Substitutions in a minibinder against Kirola

Our target was Kirola: MDLSGKMVKQVEILSDGIVFYEIFRYRLYLISEMSPVNIQGVDLLEGNWGTVGSVIFFKYTIDGKEKTAKDIVEAIDEETKSVTFKIVEGDLMELYKTFIIIVQVDTKGEHNSVTWTFHYEKLKEDVEEPNTLMNFCIEITKDIETYHLK

We began with this 71-residue minibinder: NEESSEDEEEEERARLRDLIERAEEILRELRPKIERDKAEGDNSPEARRRRARFERLKAKYQRFLEELNSL

Modelled complex:
């Protein structure tokens, strides 16, 4: 009966990872242009882009269904090139008591990669693992890559 | 253990197939732009960067194919 969970996926990218960190930290609004099938809007509600405590509103589509989320940027780590988002409102809160997303960009070595980490607590045992949301994040990552390279 | 080794090999094939597929799609989108640059005599920095991206990605693509073929 442990409702807490963690999910990690790493995706190797074909392009320079610095661009990904800049987008995720400072220019997240660009993902609606880069992955428009998935993301229809990214709006700053409070604070400033690239700062801890900023509040961001997302309008997105998963499995043909329009959804929303309000996220707070909970942490930024310059050394590891990571941004932590805490979901505080939206469709996911109907299934999860807590949901935290960490995106980390690795630019060291011969391979560039983006790692997505979910930390969550389900509202009930029969709530599915968040594989669909993870695949959504991976798809966005690949769309950013394509946008940058083409 | 043979089943564990087959699982690891299949994971590596899946990784390589994903990278190959993504590289192919991007190369397919870049090729007409490079041909247009050539036809128009465009030697701008943007045209040069586009050719450089194409050549680097093509090299990666070929390495991925070699890796997949070796499994």
């Amino acid at each position: 009966m442990d409702l807490s969970g963690k999910m990690v996926k790493q995706v190797e990218i074909l392009s320079d990872g610095i661009v990904f960190y800049e987008i995720f930290r400072y220019r997240l609004y660009l993902i609606s242009e880069m992955s428009p099938v998935n993301i229809q809007g990214v709006d700053l509600l409070e604070g400033n882009w690239g700062t801890v405590g900023s509040v961001i509103f997302f309008k997105y589509t998963i499995d043909g269904k329009e959804k929303t989320a309000k996220d707070i940027v909970e942490a930024i780590d310059e050394e590891t090139k990571s941004v932590t988002f805490k979901i505080v409102e939206g469709d996911l809160m109907e299934l999860y008591k807590t949901f935290i997303i960490i995106v980390q960009v690795d630019t060291k070595g011969e391979h560039n990669s983006v790692t997505w980490t979910f930390h969550y607590e389900k509202l009930k045992e029969d709530v599915e693992e968040p594989n669909t949301l993870m695949n959504f994040c991976i798809e966005i990552t690949k769309d950013i890559e394509t946008y940058h390279l083409k | 253990n043979e089943e564990s080794s087959e699982d690891e090999e299949e994971e590596e094939r899946a990784r390589l197939r994903d990278l190959i597929e993504r590289a192919e799609e991007i190369l397919r989108e870049l090729r007409p732009k490079i041909e247009r640059d050539k036809a128009e005599g465009d030697n701008s920095p943007e045209a040069r960067r586009r050719r450089a991206r194409f050549e680097r990605l093509k090299a990666k693509y070929q390495r991925f194919l070699e890796e997949l073929n070796s499994l």

The binder's two helices lay against a site formed by Kirola's strand residue Glu12, its loop residue Leu14, and a helix running through Lys142, Glu145, Thr146 and Leu149 toward the terminal Lys150. Every structure was computed, and every effect on binding was judged from those models rather than measured. Each variant was made from the best design so far, the incumbent, and compared with it.

We started in the second helix, with glutamate 46 to lysine and arginine 53 to lysine. Only Arg53 had engaged Kirola, resting on Leu149 and hydrogen bonding to the backbone of Leu149 and Lys150. What the pair did to predicted binding was weaken it. Lys53 bonded to the target's His148 backbone instead, so the lost contacts may have mattered.

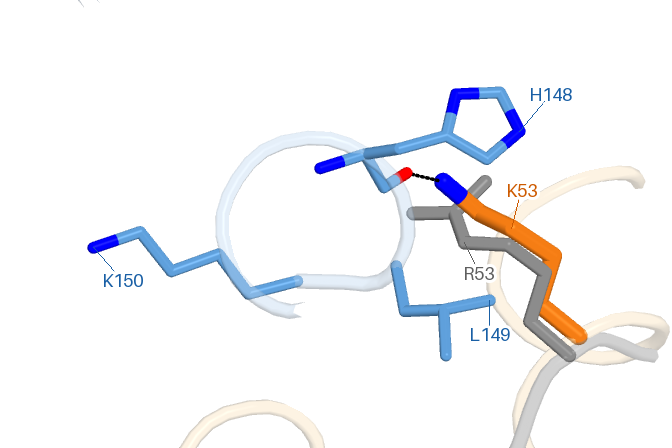
Arginine 53 to lysine beside Kirola's His148, Leu149 and Lys150, with the old side chain gray, the new one orange and target residues blue. In every panel, a dashed line is a polar contact in that particular model; some don't hold up in repeat predictions, and the text doesn't count them.

Next came leucine 19 to glutamate and isoleucine 26 to asparagine, in the first helix. Leu19 had lain against Kirola's Glu12 and Leu14, and Ile26 against its Thr146 and Leu149. When binding was modelled, the pair hurt it badly. No reliable pose emerged, plausibly because polar groups replaced hydrophobic packing and put an acid near the target's Glu12.

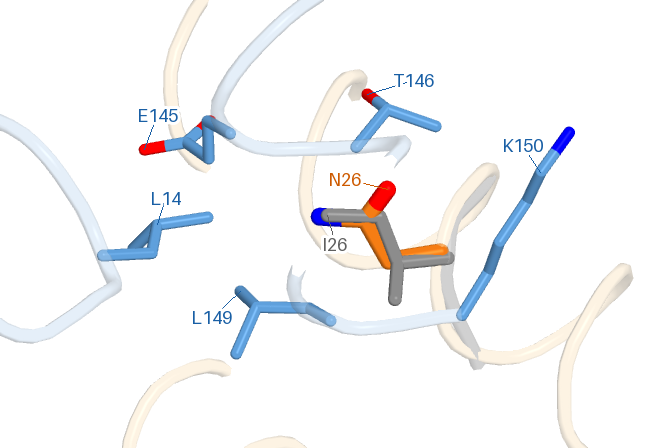
Isoleucine 26 to asparagine, overlaid on the earlier pose near Kirola's Thr146 and Leu149.

Another variant combined aspartate 18 to glutamate, arginine 22 to glycine and isoleucine 26 to threonine. Alongside Ile26's packing, Asp18 had formed a salt bridge with Kirola's Lys142, while Arg22 had reached its Glu145, Lys142 and Glu12 backbone. In this mutant, predicted binding was greatly diminished. The binder could not be placed with confidence; glycine may have cost both contacts and helix stability, though no substitution was isolated.

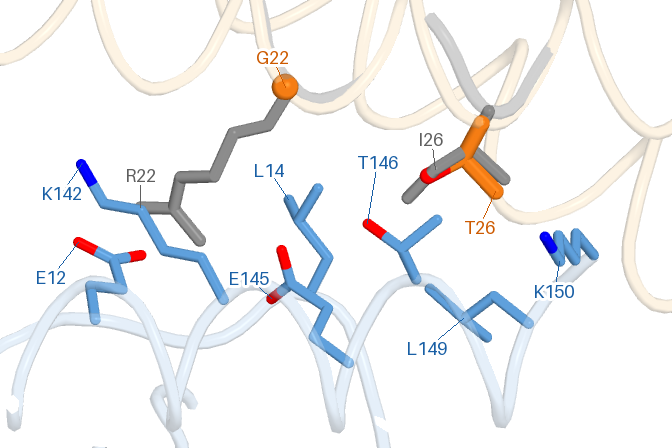
Arginine 22 to glycine and isoleucine 26 to threonine, overlaid on the earlier pose near Kirola's Glu12, Glu145 and Leu149.

Then came glutamate 29 to isoleucine, arginine 53 to lysine and asparagine 69 to alanine. Glu29 had made a salt bridge with Kirola's Lys150, Arg53 had held its terminal backbone, and Asn69 had no lasting contact. Together, these substitutions were predicted to favor binding, and the variant became the incumbent. Lys53 kept arginine's contacts this time, Ile29 grazed the target's Thr146 and Lys150, and Ala69 stayed clear. These contacts did not explain the gain.

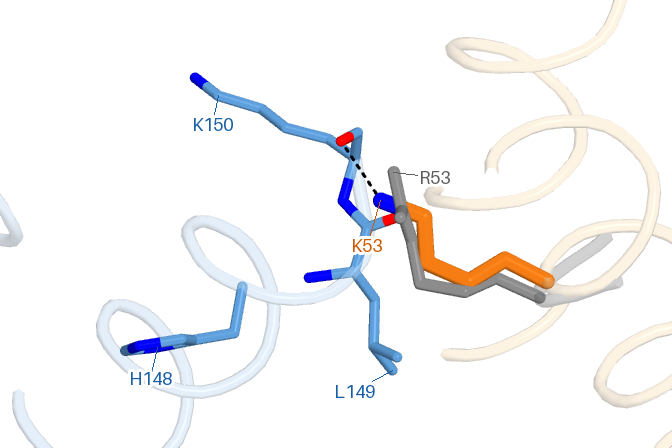
Arginine 53 to lysine beside Kirola's His148, Leu149 and Lys150.

On that background we tried arginine 22 to lysine, lysine 33 to leucine and lysine 60 to alanine. Arg22 had spanned Kirola's strand and helix, Lys33 had brushed its Lys150, and Lys60 had bonded to its Leu14 backbone. The computed effect was to weaken binding sharply, leaving no trustworthy pose. Lysine keeps arginine's charge but has less reach and fewer hydrogen bond donors, which may have compounded the loss of Lys60.

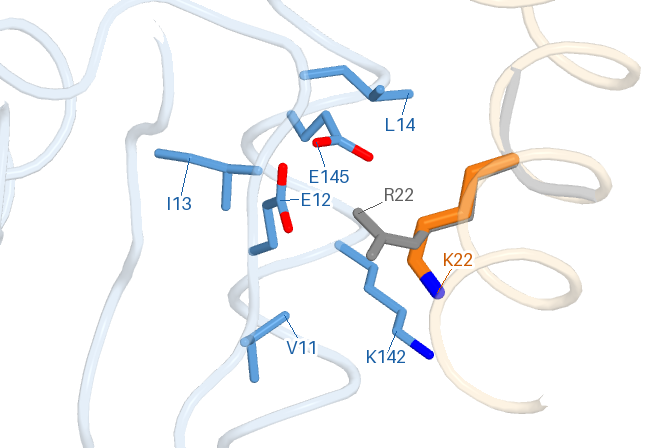
Arginine 22 to lysine, overlaid on the earlier pose near Kirola's Glu12, Lys142 and Glu145.

We turned to aspartate 18 to tyrosine and leucine 30 to glutamine. Asp18 had paired with Kirola's Lys142, and Leu30 had leaned on its Lys150. Evaluated in the model, the pair helped binding, giving a new incumbent. Gln30 kept the packing and added a hydrogen bond to the target's Leu149 backbone, while Tyr18 only skimmed the surface. Arg15 gained a bond to Kirola's His111, and Arg22 traded the target's Glu12 backbone for its Thr146 and Lys142 backbone. These bonds perhaps outweighed Leu19's lost contact with Kirola's Leu14.

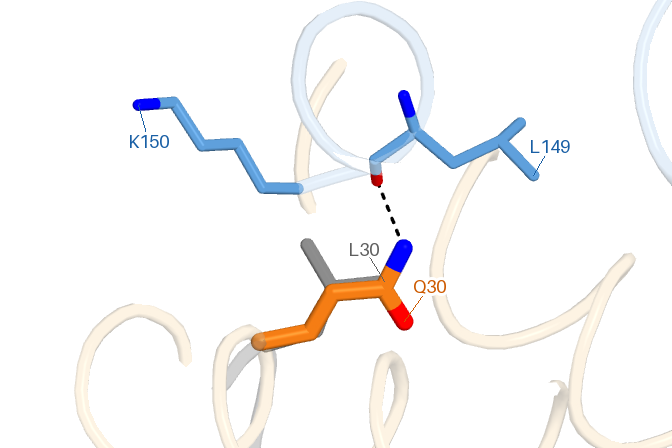
Leucine 30 to glutamine beside Kirola's Leu149 and Lys150.

Leucine 27 to methionine and aspartate 37 to glutamate changed first-helix residues with no steady hold on Kirola. For this mutant, computed binding was diminished. Neither new side chain engaged the target, and Leu19 regained Kirola's Leu14, so the contacts offered no explanation.

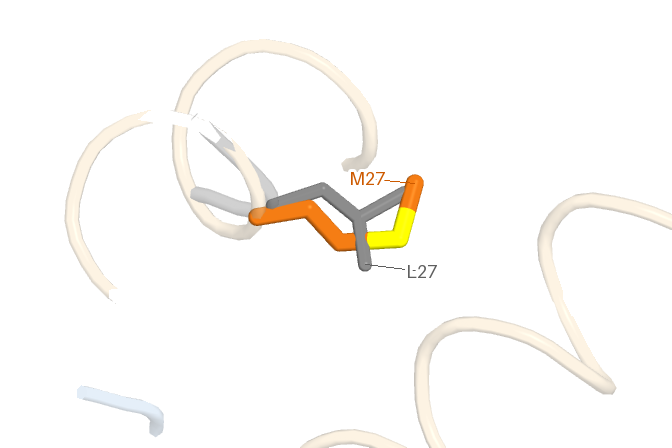
Leucine 27 to methionine, with no target residue close enough to draw.

Next we had tyrosine 18 to aspartate with arginine 49 to leucine. Tyr18 had lightly touched Kirola's Val11, Glu12 and Lys142; Arg49 had no regular target partner. The pair was predicted to disfavor binding. The salt bridge to the target's Lys142 returned, but Arg15 and Arg22 lost their newer hydrogen bonds. Tyrosine may therefore have helped position those arginines, although it never changed alone.

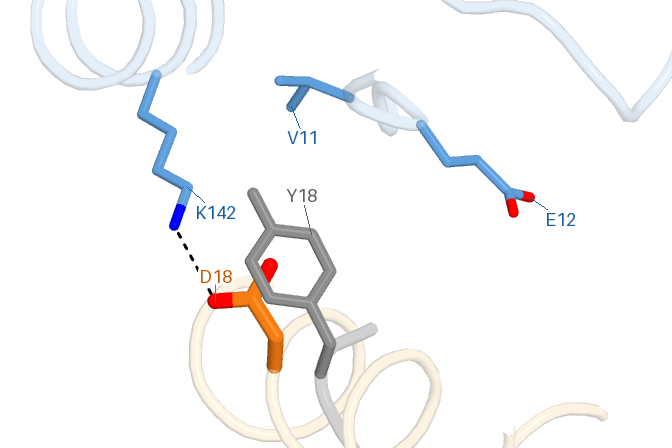
Tyrosine 18 to aspartate beside Kirola's Val11, Glu12 and Lys142.

Arginine 15 to lysine came with leucine 57 to alanine. Arg15 had joined Kirola's Glu12 by a salt bridge and its His111 by a hydrogen bond, and Leu57 had covered its Leu14. What this did to modelled binding was weaken it severely. No dependable pose remained, perhaps because shorter side chains loosened polar and hydrophobic contacts together.

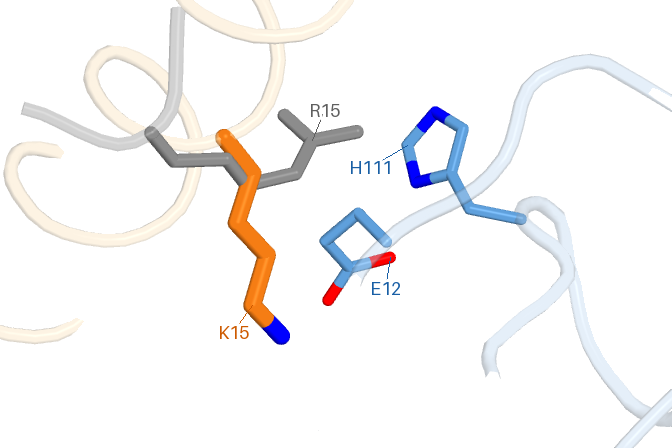
Arginine 15 to lysine beside Kirola's Glu12 and His111.

Glutamate 21 to serine and glutamine 62 to lysine altered one residue in each helix, neither in steady contact with Kirola. In the prediction, they neither helped nor hurt appreciably, and the incumbent stayed. Both replacements also remained off the interface, which probably explained the tolerance.

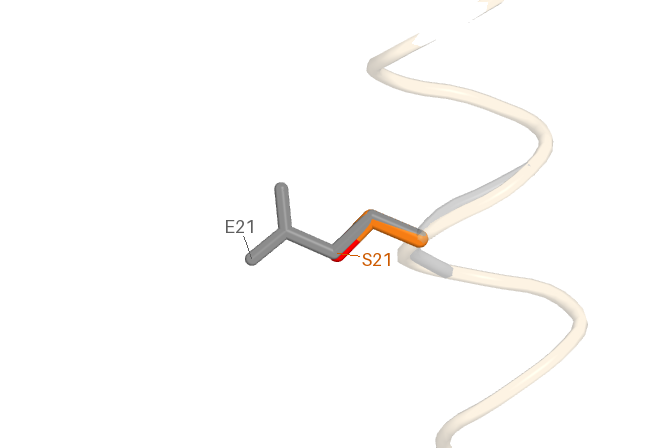
Glutamate 21 to serine, with no target residue nearby.

We then tried asparagine 1 to serine and phenylalanine 64 to leucine. Asn1 had been free of the target, while Phe64 had rested on Kirola's Leu14. Predicted binding was roughly preserved in this mutant, which was not kept. The smaller Leu64 scarcely reached that leucine, but Leu19 and Lys60 now packed against it, possibly compensating.

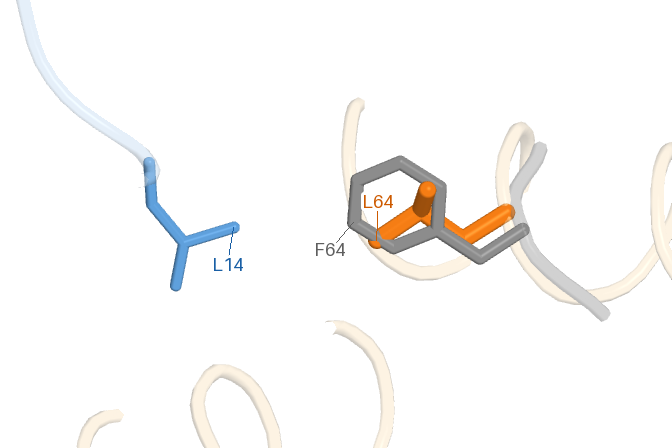
Phenylalanine 64 to leucine beside Kirola's Leu14.

Arginine 36 to alanine, arginine 56 to leucine and alanine 59 to glycine involved helical positions without lasting target contacts. Their computed influence on binding was about neutral, and the incumbent stood. The replacements made no steady contacts either. Lys53 lost its bond to Kirola's Lys150 backbone, apparently at little cost.

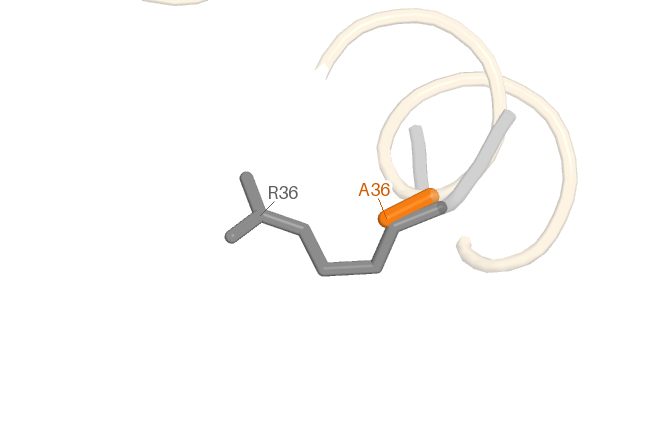
Arginine 36 to alanine, with no target residue nearby.

Another variant carried tyrosine 18 to isoleucine, glutamine 30 to lysine and lysine 60 to valine. Tyr18 had grazed Kirola, while Gln30 and Lys60 had bonded to its backbone at Leu149 and Leu14, respectively. Their predicted effect was to weaken binding greatly, with no convincing pose. Valine's side chain cannot hydrogen bond, and Lys30 might have repelled the target's Lys150.

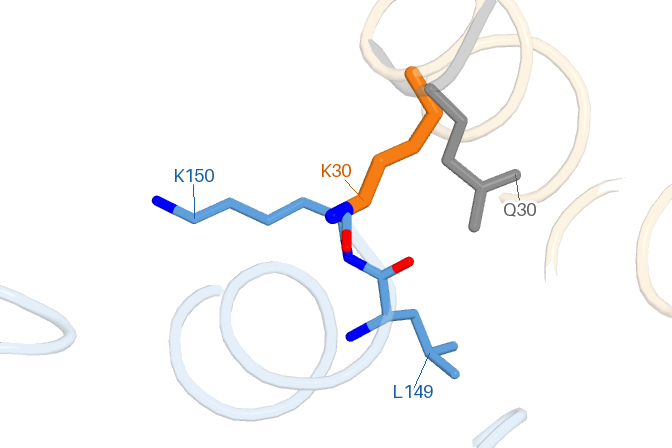
Glutamine 30 to lysine, overlaid on the earlier pose near Kirola's Leu149 and Lys150.

We moved to arginine 15 to histidine, lysine 33 to tryptophan and lysine 53 to histidine. In the incumbent, Arg15 held Kirola's Glu12 and His111, Lys33 brushed its Lys150, and Lys53 lay on its Leu149 while bonding to its backbone at His148 and Lys150. When modelled, the set hurt binding. The pose shifted: His15 hydrogen bonded to Kirola's Glu12, Trp33 met its Tyr147, Leu149 and Lys150, and His53 its Asp16 and Leu149. The added packing apparently could not repay the lost salt bridge and backbone bonds, including Gln30's.

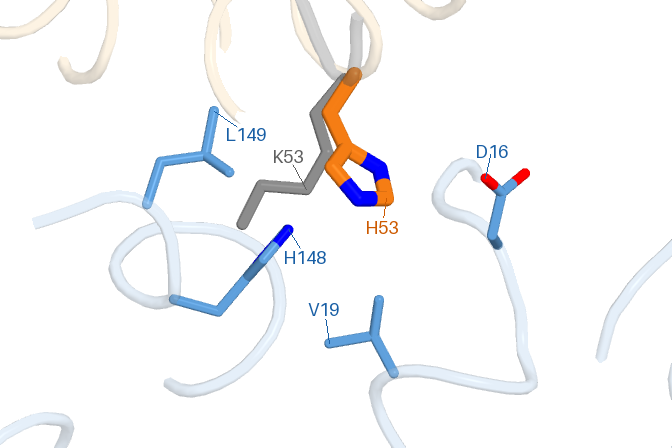
Lysine 53 to histidine near Kirola's Asp16, His148 and Leu149, with the old binder overlaid on the new pose.

Then came tyrosine 18 to proline, arginine 22 to asparagine and isoleucine 29 to alanine. Tyr18 and Ile29 had made glancing contacts, whereas Arg22 had engaged Kirola's Lys142, Glu145 and Thr146. This mutant's expected binding was much diminished. Asn22 merely rested on the target's Lys142, which also paired with the binder's Glu25, and Ala29 met Kirola's Lys150. Losing arginine's network probably mattered, and proline may have distorted the helix.

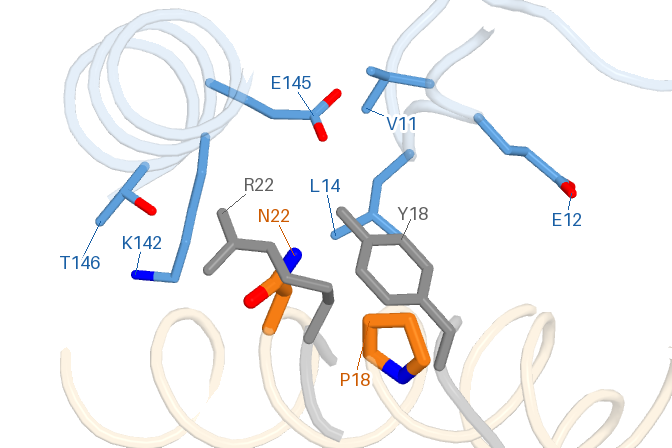
Arginine 22 to asparagine and tyrosine 18 to proline near Kirola's Glu12, Lys142, Glu145 and Thr146.

Arginine 22 to alanine arrived with isoleucine 26 to phenylalanine and phenylalanine 64 to leucine. Arg22 and Ile26 had sat along Kirola's helix, and Phe64 on its Leu14. The combination was computed to disfavor binding strongly. Ala22 barely reached the target, Phe26 packed only against its Leu149, and Leu64 and Gln30 disengaged, although Tyr18 and Leu19 gained contacts. Since Leu64 had been tolerated before, the first-helix substitutions seemed the likelier cause.

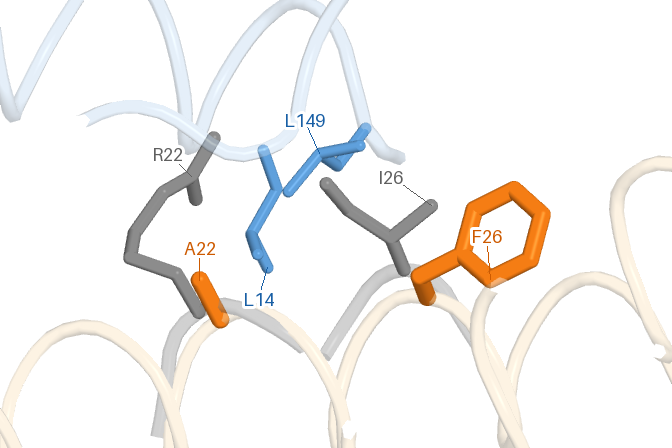
Isoleucine 26 to phenylalanine and arginine 22 to alanine near Kirola's Leu14 and Leu149, with the old binder overlaid on the new pose.

Aspartate 37 to glutamate and proline 45 to glycine changed residues with no consistent target contact. What they did to predicted binding was weaken it greatly. Neither replacement engaged Kirola, and Lys53 lost its bond to the target's Lys150, a loss tolerated earlier. The contacts left this unexplained, though glycine might have loosened the second helix.

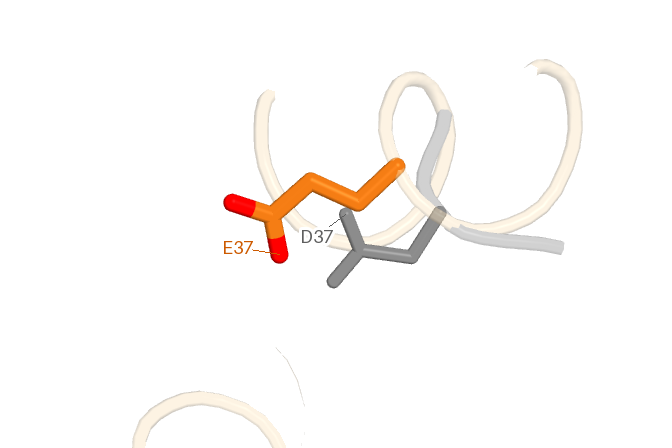
Aspartate 37 to glutamate, with no target residue nearby.

We also tried tyrosine 18 to isoleucine, isoleucine 26 to alanine and glutamine 30 to lysine. Tyr18 had skimmed Kirola, Ile26 had nestled against its Glu145, Thr146 and Leu149, and Gln30 had held its Leu149 and Lys150. In the computed evaluation, these hurt binding badly, and no reliable pose emerged. Alanine may have left a gap while lysine brought like charges together.

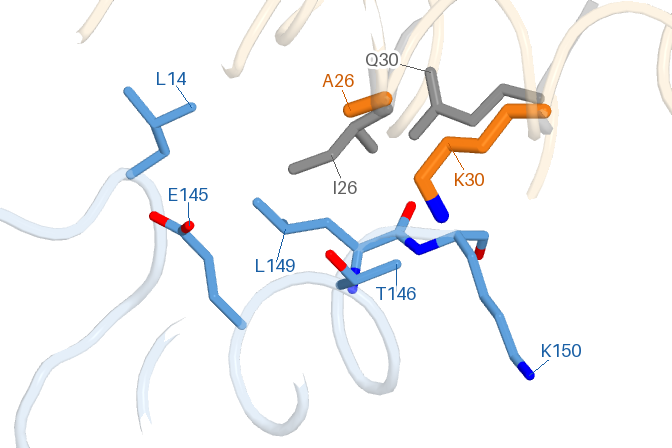
Isoleucine 26 to alanine and glutamine 30 to lysine, overlaid on the earlier pose near Kirola's Thr146, Leu149 and Lys150.

The best design overall carried Tyr18, Ile29, Gln30, Lys53 and Ala69. It had a confidently modelled interface and was predicted to bind far better than the start: NEESSEDEEEEERARLRYLIERAEEILRIQRPKIERDKAEGDNSPEARRRRAKFERLKAKYQRFLEELASL

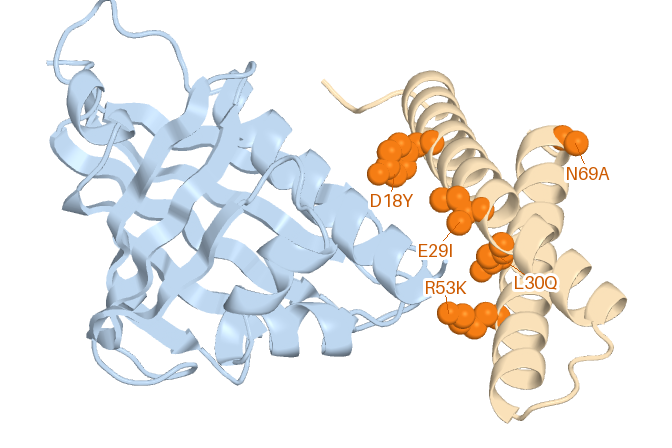
The final complex, with Kirola pale blue, the binder pale orange and side chains differing from the start as orange spheres.

So what did Kirola want from a binder? The predictions favored long, branched hydrogen bond donors in the first helix: Arg15 for the target's Glu12 and His111, and Arg22 for its Lys142, Glu145 and Thr146, perhaps assisted by the binder's Tyr18. They favored hydrophobic side chains, with Leu19 against Kirola's Glu12, Ile26 against its helix, and Leu57 and Phe64 on its Leu14, although leucine could serve at 64. They also favored donors to the target's exposed backbone, supplied by Gln30, Lys53 and Lys60.

Because substitutions came in groups, these individual roles remained inferences. The predictions went against variants that replaced either arginine or Ile26, put an acid at 19 or lysine at 30, shortened 57 or 60, or carried Glu37, even though that residue lay away from the interface.